# Designing a minibinder against an Imm33 domain protein

A phenylalanine sits on a loop of our target, with charged residues close by on either side. The target is a bacterial Imm33 domain-containing immunity protein, and the binder is a helical, 93-residue minibinder.

Target sequence: MAKKIFKLSADEIVSFVPGYGGCIASDRITVDGAPVGYMYRDAPFRPEDSGWCFLAGDEDEAYMADETKHEVYDVNTIANYDPDIVPFLDAEEGSHFARDEDGIFQPVEEDDEEEGDD

Starting binder: DEELTKEFKKALNYLLRKAKEQGISSPSFTRKLRRQFLRIVLHAFKEIGLKSIKEFAEYLKKNGLSSKQFMKKLWKYIKELAKRFGIELPEDQ

Predicted structure:
């Protein structure tokens, strides 16, 4: 019986930013309580999907590939875990953000070292 | 649970192999495909009212279903993903 224990209970989740739809977030945030350290807006899968993905930023490749370490949430739920995401929720598909050394989310580009190579 | 994860990895590796056969193998493409693959898997669980792969694995076990039977149901979504990424697949997937 592999049931997760979340850092916030249902009673602690308030309607903060309703209407943005669904997102993916890693257990590092909702189970381990880490702040969001990296977030990006990907192509939505369904009309109700925002395309957002929220990560702590310390997930290694094995963690990222492990389906059991992630879930679909309402964006509102993740905003309750880390309100710092809220100003960025209207960003365009393809946007990536990471915190700088002062803890402030900044636009970043995804690393593409093989760009243009054959 | 572990068996189901293996089936997901096989499906993802199949897509990556087909993309490579068609000249698409950049790290950026691979990363984006892995992200979208995870997204379709998690949304498929959400559609049947389950929150995690572990809950789904238990659901399959209780209902006498194999992970291969679930993958057949998921293949519609996998074909949709392949189309979005420009990967051509054989018709009888």
């Amino acid at each position: 019986m592999a049931k997760k224990i979340f850092k916030l209970s249902a009673d602690e989740i308030v309607s903060f930013v309703p209407g943005y739809g669904g997102c993916i977030a890693s257990d590092r945030i909702t189970v381990d309580g880490a702040p969001v350290g990296y977030m990006y807006r990907d192509a939505p899968f369904r009309p109700e999907d925002s395309g957002w993905c929220f990560l702590a930023g310390d997930e290694d490749e094995a963690y990222m590939a492990d389906e059991t370490k992630h879930e679909v949430y309402d964006v509102n739920t993740i905003a309750n875990y880390d309100p710092d995401i809220v100003p960025f929720l209207d960003a365009e598909e393809g946007s990536h953000f990471a915190r700088d050394e002062d803890g402030i989310f900044q636009p970043v580009e995804e690393d593409d070292e093989e760009e243009g190579d054959d | 649970d572990e068996e189901l994860t293996k089936e997901f990895k096989k499906a993802l590796n199949y897509l990556l192999r087909k993309a490579k056969e068609q000249g698409i193998s950049s790290p950026s493409f691979t990363r984006k495909l892995r992200r979208q693959f995870l997204r379709i898997v998690l949304h498929a669980f959400k559609e049947i009212g389950l929150k995690s792969i572990k809950e789904f694995a238990e659901y399959l076990k209780k209902n006498g279903l194999s992970s291969k039977q679930f993958m057949k149901k998921l293949w519609k979504y996998i074909k949709e993903l392949a189309k979005r990424f420009g990967i051509e697949l054989p018709e009888d997937q």

Every structure and every effect on binding here is computed by a predictive model, not measured.

That phenylalanine is target F45, and the binder meets it mainly through helix 2. Each design edits the best design so far and is compared with it. Residues belong to the binder unless marked as the target's.

## K32E/K46V

In helix 2, K32 grazes target E110 and K46 rests on target V72. Is K32E/K46V an improvement or a regression?

Prediction: A large regression. The model finds no reliable pose. Glutamate may be repelled by target E110, though the edits are not tested separately here.

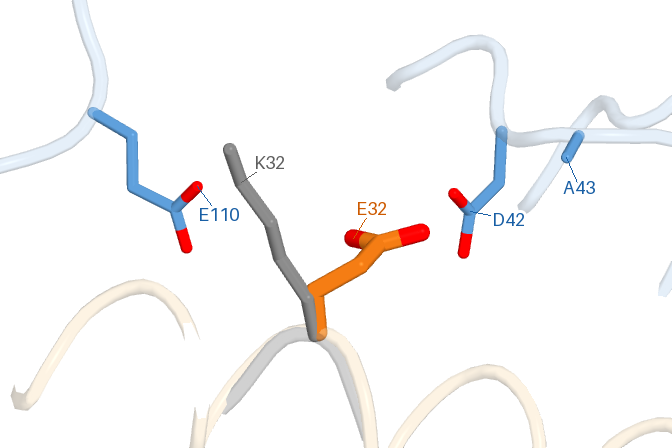
K32E laid onto the earlier pose near target D42, A43 and E110, with the old side chain gray, the new one orange and target residues blue. Dashes in these pictures mark polar contacts in a single prediction; only those that persist from model to model count as bonds in the text.

## I40A/H43W/E80L/R84K

I40 and H43 touch target F45, and H43 also hydrogen-bonds to target D49. In helix 4, E80 pairs with target R46 and R84 bonds to the backbone of target P44 and F45. What is the binding outcome?

Prediction: No meaningful shift. W43 extends to target G22, R46 and E48, and A40 still reaches F45, but helix 4 loses the salt bridge and a backbone bond. Gains and losses may cancel. The starting design stays.

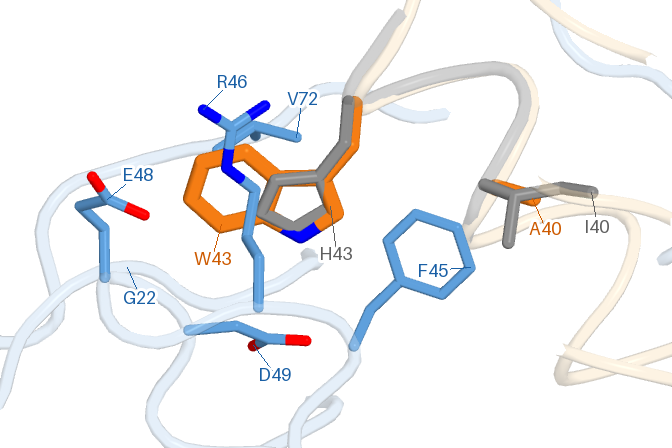
H43W and I40A beside target G22, F45, R46, E48, D49 and V72.

## R39K/L42Q

Midway along helix 2, R39 pairs with target D49 and bonds to the backbone of target G51 and W52. L42 lies against target I24, H70 and E71. With R39K/L42Q, is binding tightened or loosened?

Prediction: Greatly loosened, by the look of it. No convincing pose emerges. Lysine keeps the charge, so the likelier cause is a polar amide against the greasy target I24.

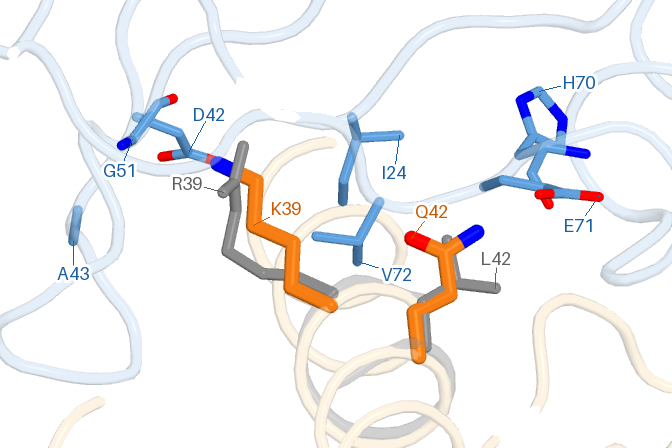
R39K and L42Q laid onto the earlier pose near target I24, G51, H70 and E71.

## L42N/K51R

L42 covers target I24, while K51, in a loop, brushes target E71. Would L42N/K51R be expected to raise or lower binding?

Prediction: Lower it sharply, most likely. The model cannot place the binder with confidence. The shared feature with the previous design is a polar residue at 42, suggesting that this spot needs hydrophobic packing.

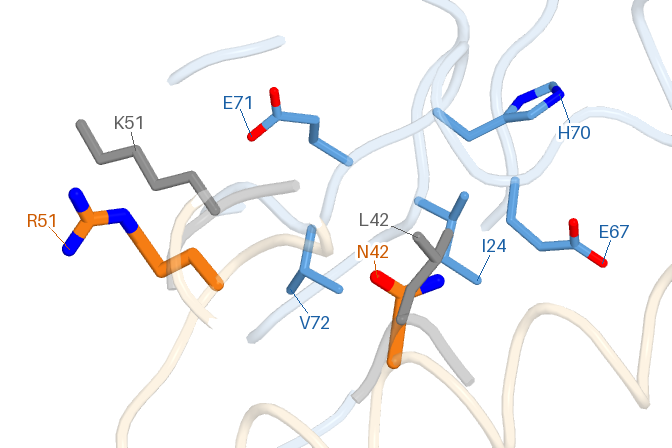
L42N and K51R near target I24, H70, E71 and V72.

## S28K/K32R/R39K/H43W

Early in helix 2, S28 touches target D112 and K32 skims target E110. Further along, R39 and H43 both engage target F45 and D49. Is this variant an improvement or a regression?

Prediction: An improvement, and all four edits carry forward. K28 forms a salt bridge with target D112, and R32 with target E110. K39 keeps the bridge to target D49, while W43 spreads across the F45 loop. Positive charge plausibly suits the target's acidic tail, but no edit can claim sole credit.

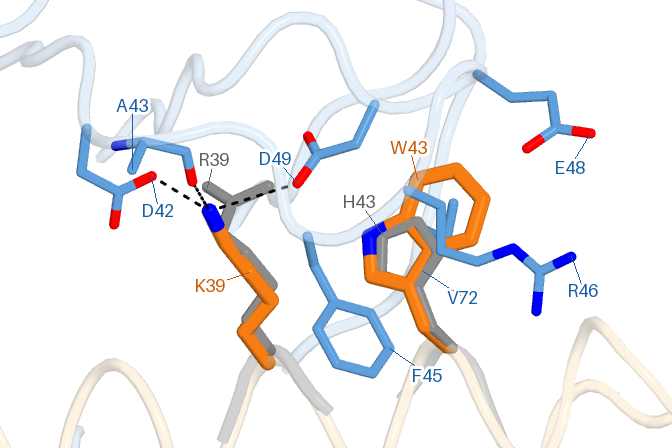
R39K and H43W among target A43, F45, R46, E48, D49 and V72.

## K39L/K54E

K39 pairs with target D49 and bonds to the backbone of target A43. K54, in helix 3, touches target M1. What does K39L/K54E do to binding?

Prediction: A large reduction, with no dependable pose. Leucine can make neither of lysine's polar links, and glutamate adds negative charge facing an acidic protein. Either could be responsible.

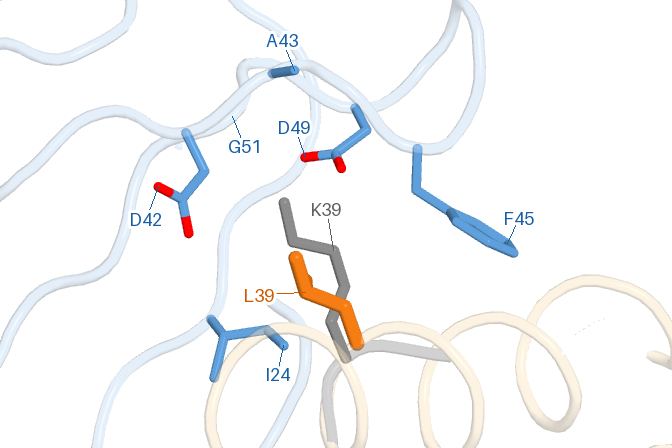
K39L near target I24, A43, F45 and D49.

## L50F/K54R

L50 sits in a loop without lasting target contact, and K54 leans on target M1. With L50F/K54R, is binding tightened or loosened?

Prediction: Tightened, by the look of it, so both edits stay. R54 bonds to the backbone of target M1 and reaches target K3, perhaps thanks to arginine's longer reach. F50 makes no steady contact, so any contribution from it is unexplained.

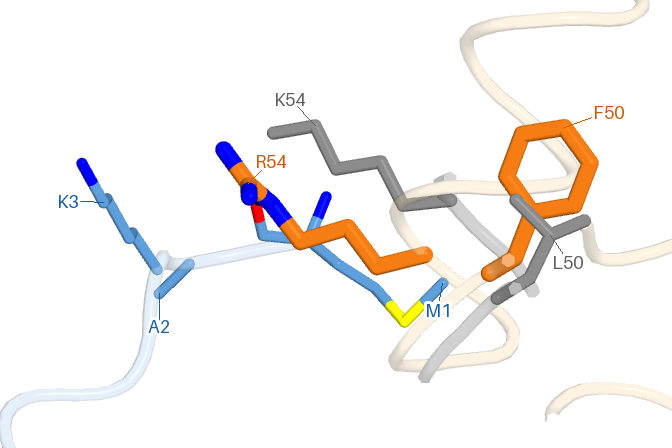
K54R and L50F with target M1, A2 and K3.

## S25V/Y77E

S25, in a loop, has no regular partner on the target. Y77, in helix 4, lies against target F45. Should S25V/Y77E raise or lower binding?

Prediction: Lower it, most likely. E77 still touches target F45 and gains a salt bridge with target R46, while V25 stays out of contact. An exposed ion pair may be poor compensation for an aromatic ring beside phenylalanine.

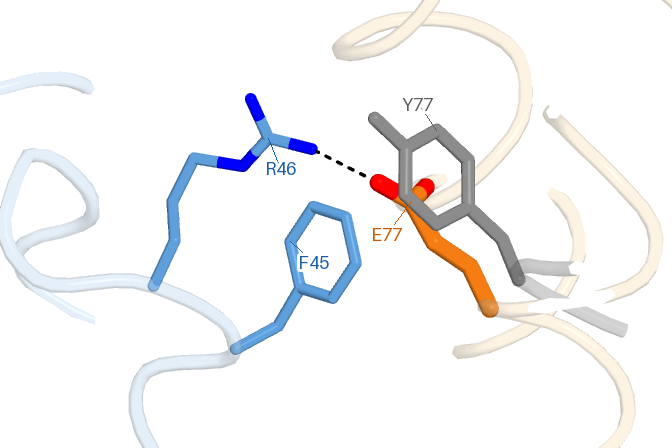
Y77E beside target F45 and R46.

## R35Q/L42S

R35 packs against and hydrogen-bonds to target Y40, and pairs with target E110. L42 contacts target I24 and H70. Is R35Q/L42S an improvement or a regression?

Prediction: A large regression, leaving no trustworthy pose. Every polar replacement at 42 has now accompanied this result, although losing the charge at 35 may also matter.

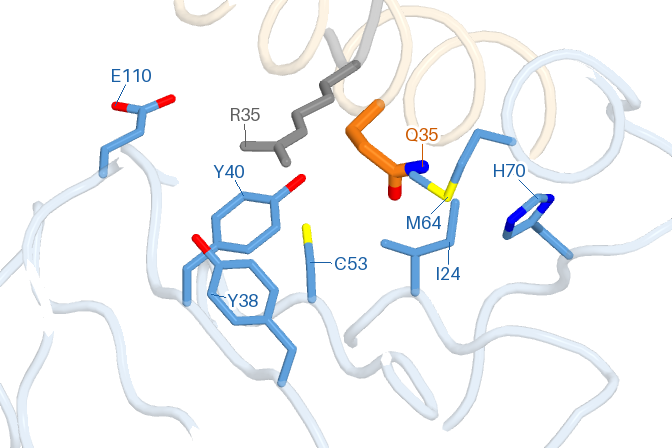
R35Q near target Y38, Y40 and E110.

## R31F/L38Q

In helix 2, R31 forms salt bridges with target E110 and E114, and L38 nestles against target E67 and H70. What is the binding outcome of R31F/L38Q?

Prediction: A reduction. F31 merely grazes target E113. Q38 bonds to the backbone of target M64 but leaves target H70. Lost charge pairing and lost packing probably outweigh the new bond.

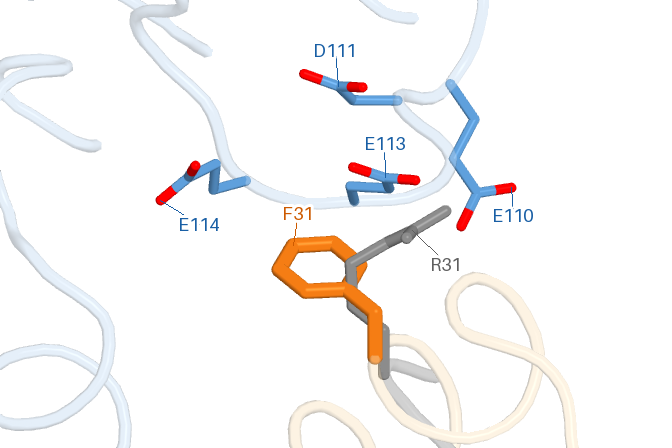
R31F near target E110, D111, E113 and E114.

## K46V/I53V

K46 rests on target V72, and I53, in helix 3, touches target M1, E67 and T68. Does K46V/I53V tighten or loosen binding?

Prediction: It appears to tighten it, and both edits are kept. V46 meets target V72, a natural hydrophobic match, while V53 retains target E67 and T68. The contacts do not clearly explain the gain. Since K46V is tolerated here, K32E looks the likelier culprit in the first design.

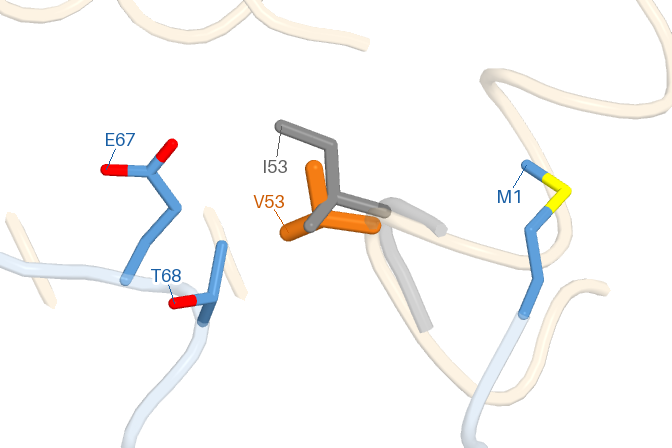
I53V with target M1, E67 and T68.

## Q36R/S52N

Q36, in helix 2, hydrogen-bonds to target D42, and the loop residue S52 only just reaches target E71. Would Q36R/S52N be expected to raise or lower binding?

Prediction: Raise it, most likely, and both edits carry forward. R36 forms a salt bridge with target D42 and bonds to the backbone of target A43. N52 hydrogen-bonds to target E71. Each offers a donor to an acidic group, so both may help.

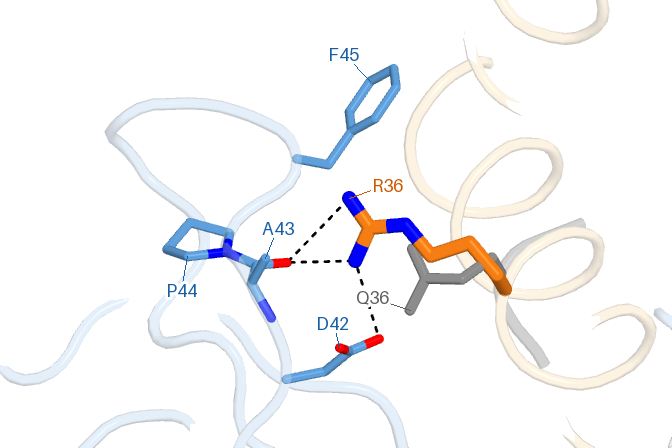
Q36R beside target D42, A43, P44 and F45.

## R35K/K39M

R35 lies on target Y40. K39 touches target I24, D42 and F45 and pairs with target D49. Is R35K/K39M an improvement or a regression?

Prediction: A large regression. K35 still meets target Y40, but M39 contacts only target I24 and Y40. Together with K39L, this suggests that 39 needs a positive charge for target D49, though losing arginine at 35 may contribute.

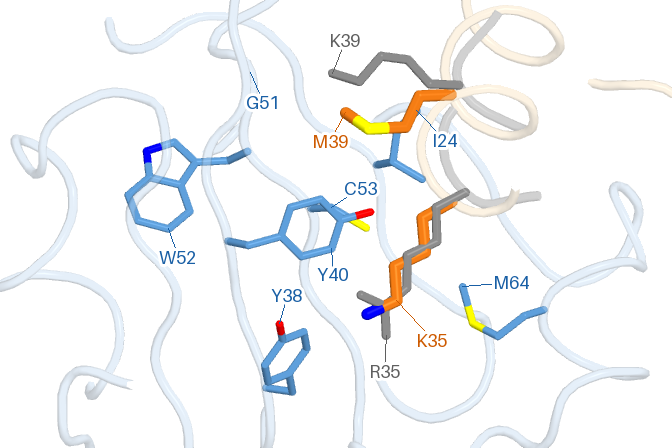
K39M and R35K near target I24, Y38, Y40 and G51.

## R36L/N52L

R36 engages target D42 and A43, and N52 bonds to target E71. What is the binding outcome of R36L/N52L?

Prediction: A large reduction. Neither leucine keeps a steady contact, presumably because hydrocarbon offers nothing to these carboxylates. Salt bridges gained elsewhere do not compensate.

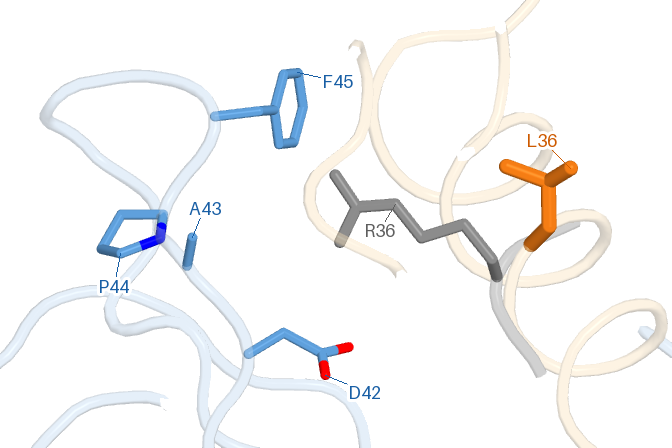
R36L near target D42, A43, P44 and F45.

## I40M/N52H

I40 sits against target F45, and N52 against target E71. With I40M/N52H, is binding tightened or loosened?

Prediction: Loosened, by the look of it. M40 and H52 keep the same partners, hydrogen bond included, while R54 slips off target K3. The contacts give little explanation for the drop.

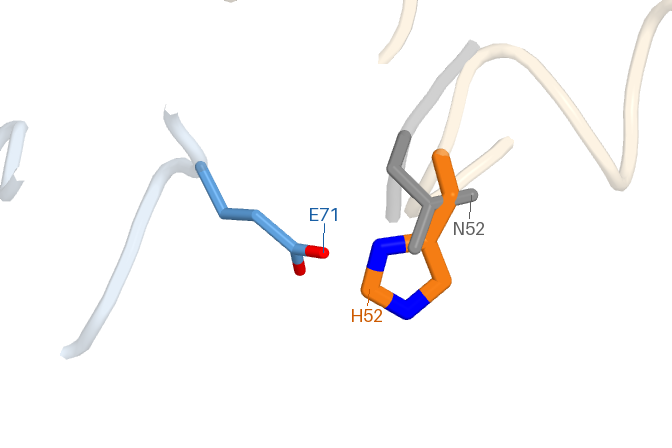
N52H beside target E71.

## L38N/V46I

L38 fits against target E67 and H70, and V46 against target V72. Should L38N/V46I raise or lower binding?

Prediction: Lower it sharply, most likely. I46 keeps its contact, but N38 only skims target M64, E67 and H70. As with L38Q, an amide seems unable to replace leucine's packing.

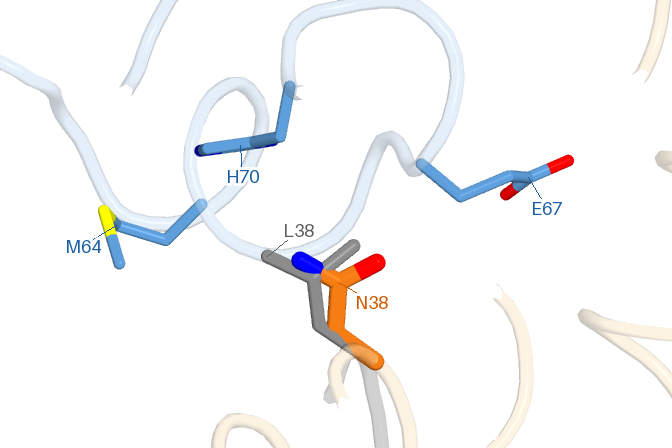
L38N near target M64, E67 and H70.

## T5S/K28L/A44D/K51S

T5, in helix 1, hydrogen-bonds to target E67. K28 and K51 lightly touch target D111 and E71 respectively, and A44, in helix 2, has no lasting contact. Is this variant an improvement or a regression?

Prediction: A large regression. S5 keeps its bond, L28 meets target E110 and D111, and D44 pairs with target R46, but N52 loses target E71. Removing two lysines and adding an aspartate may weaken attraction to this acidic surface.

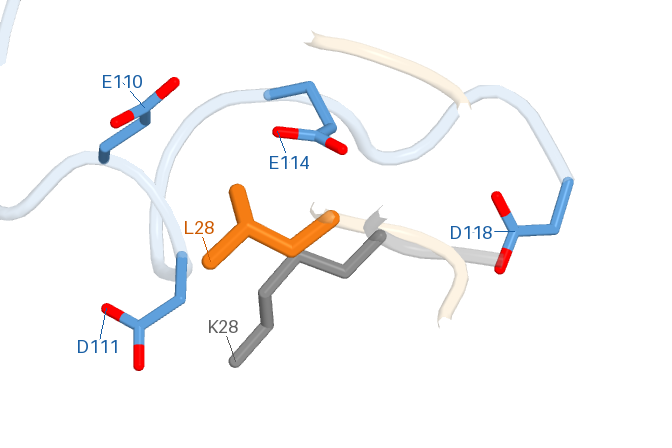
K28L near target E110, D111, E114 and D118.

## T5L/A44M

T5 touches and bonds to target E67, while A44 has no steady partner. What does T5L/A44M do to binding?

Prediction: An improvement, and both edits stay. L5 gives up the hydrogen bond and settles against target T68, while M44 makes no steady contact. Both residues favor helices, which might help, but the contacts alone do not account for the result.

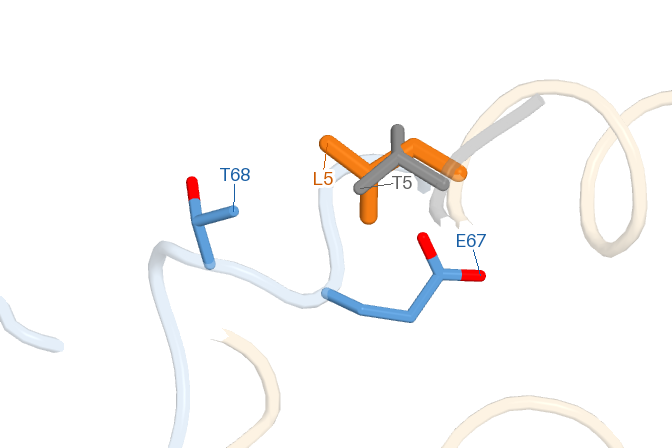
T5L beside target E67 and T68.

## I40V/L81V

I40 touches target F45, and L81, in helix 4, has no consistent target contact. With I40V/L81V, is binding tightened or loosened?

Prediction: Seemingly neither. V40 still reaches target F45 and V81 remains out of contact, so these trims appear tolerated. They are not carried forward.

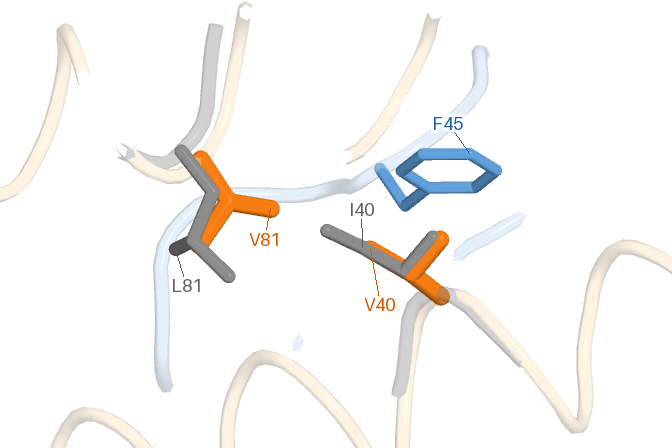
I40V and L81V with target F45.

## What this target wants from a binder

The best design overall carries T5L/S28K/K32R/Q36R/R39K/H43W/A44M/K46V/L50F/S52N/I53V/K54R. It is predicted to bind far better than the start, with a confidently modelled interface.

Final binder: DEELLKEFKKALNYLLRKAKEQGISSPKFTRRLRRRFLKIVLWMFVEIGFKNVREFAEYLKKNGLSSKQFMKKLWKYIKELAKRFGIELPEDQ

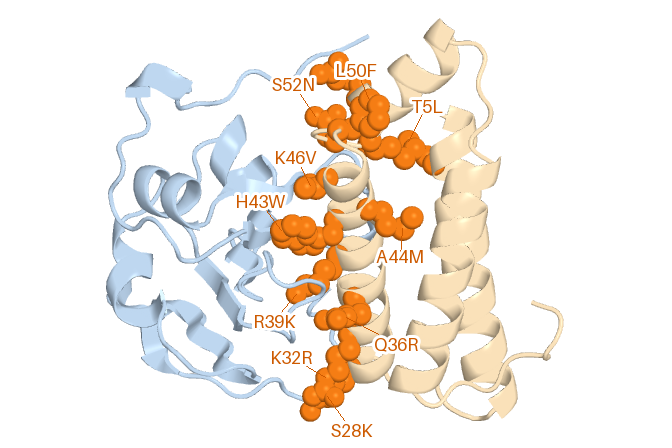
The final complex, with the target pale blue, the binder pale orange and side chains that differ from the start as orange spheres.

The predictions favor a helix 2 that combines positive charge with hydrophobic packing. Lysine or arginine at 39 pairs with target D49, R36 with target D42, and basic residues at 28, 31 and 32 face the acidic tail around target E110. R35 lies on target Y40. Leucines at 38 and 42 cover target E67, H70 and I24, with V46 on target V72.

Around target F45, the predictions favor aromatic W43 and Y77, with a modest hydrophobic residue at 40. At the edge, they favor N52 for target E71, R54 near the target's N-terminus, and L5 and V53 against target T68.

They disfavor polar residues at 38 and 42, hydrophobic replacements at 31, 36, 39 and 52, and added acidic residues, even ones that pair with target R46. Because every design combines edits, these preferences remain inferences.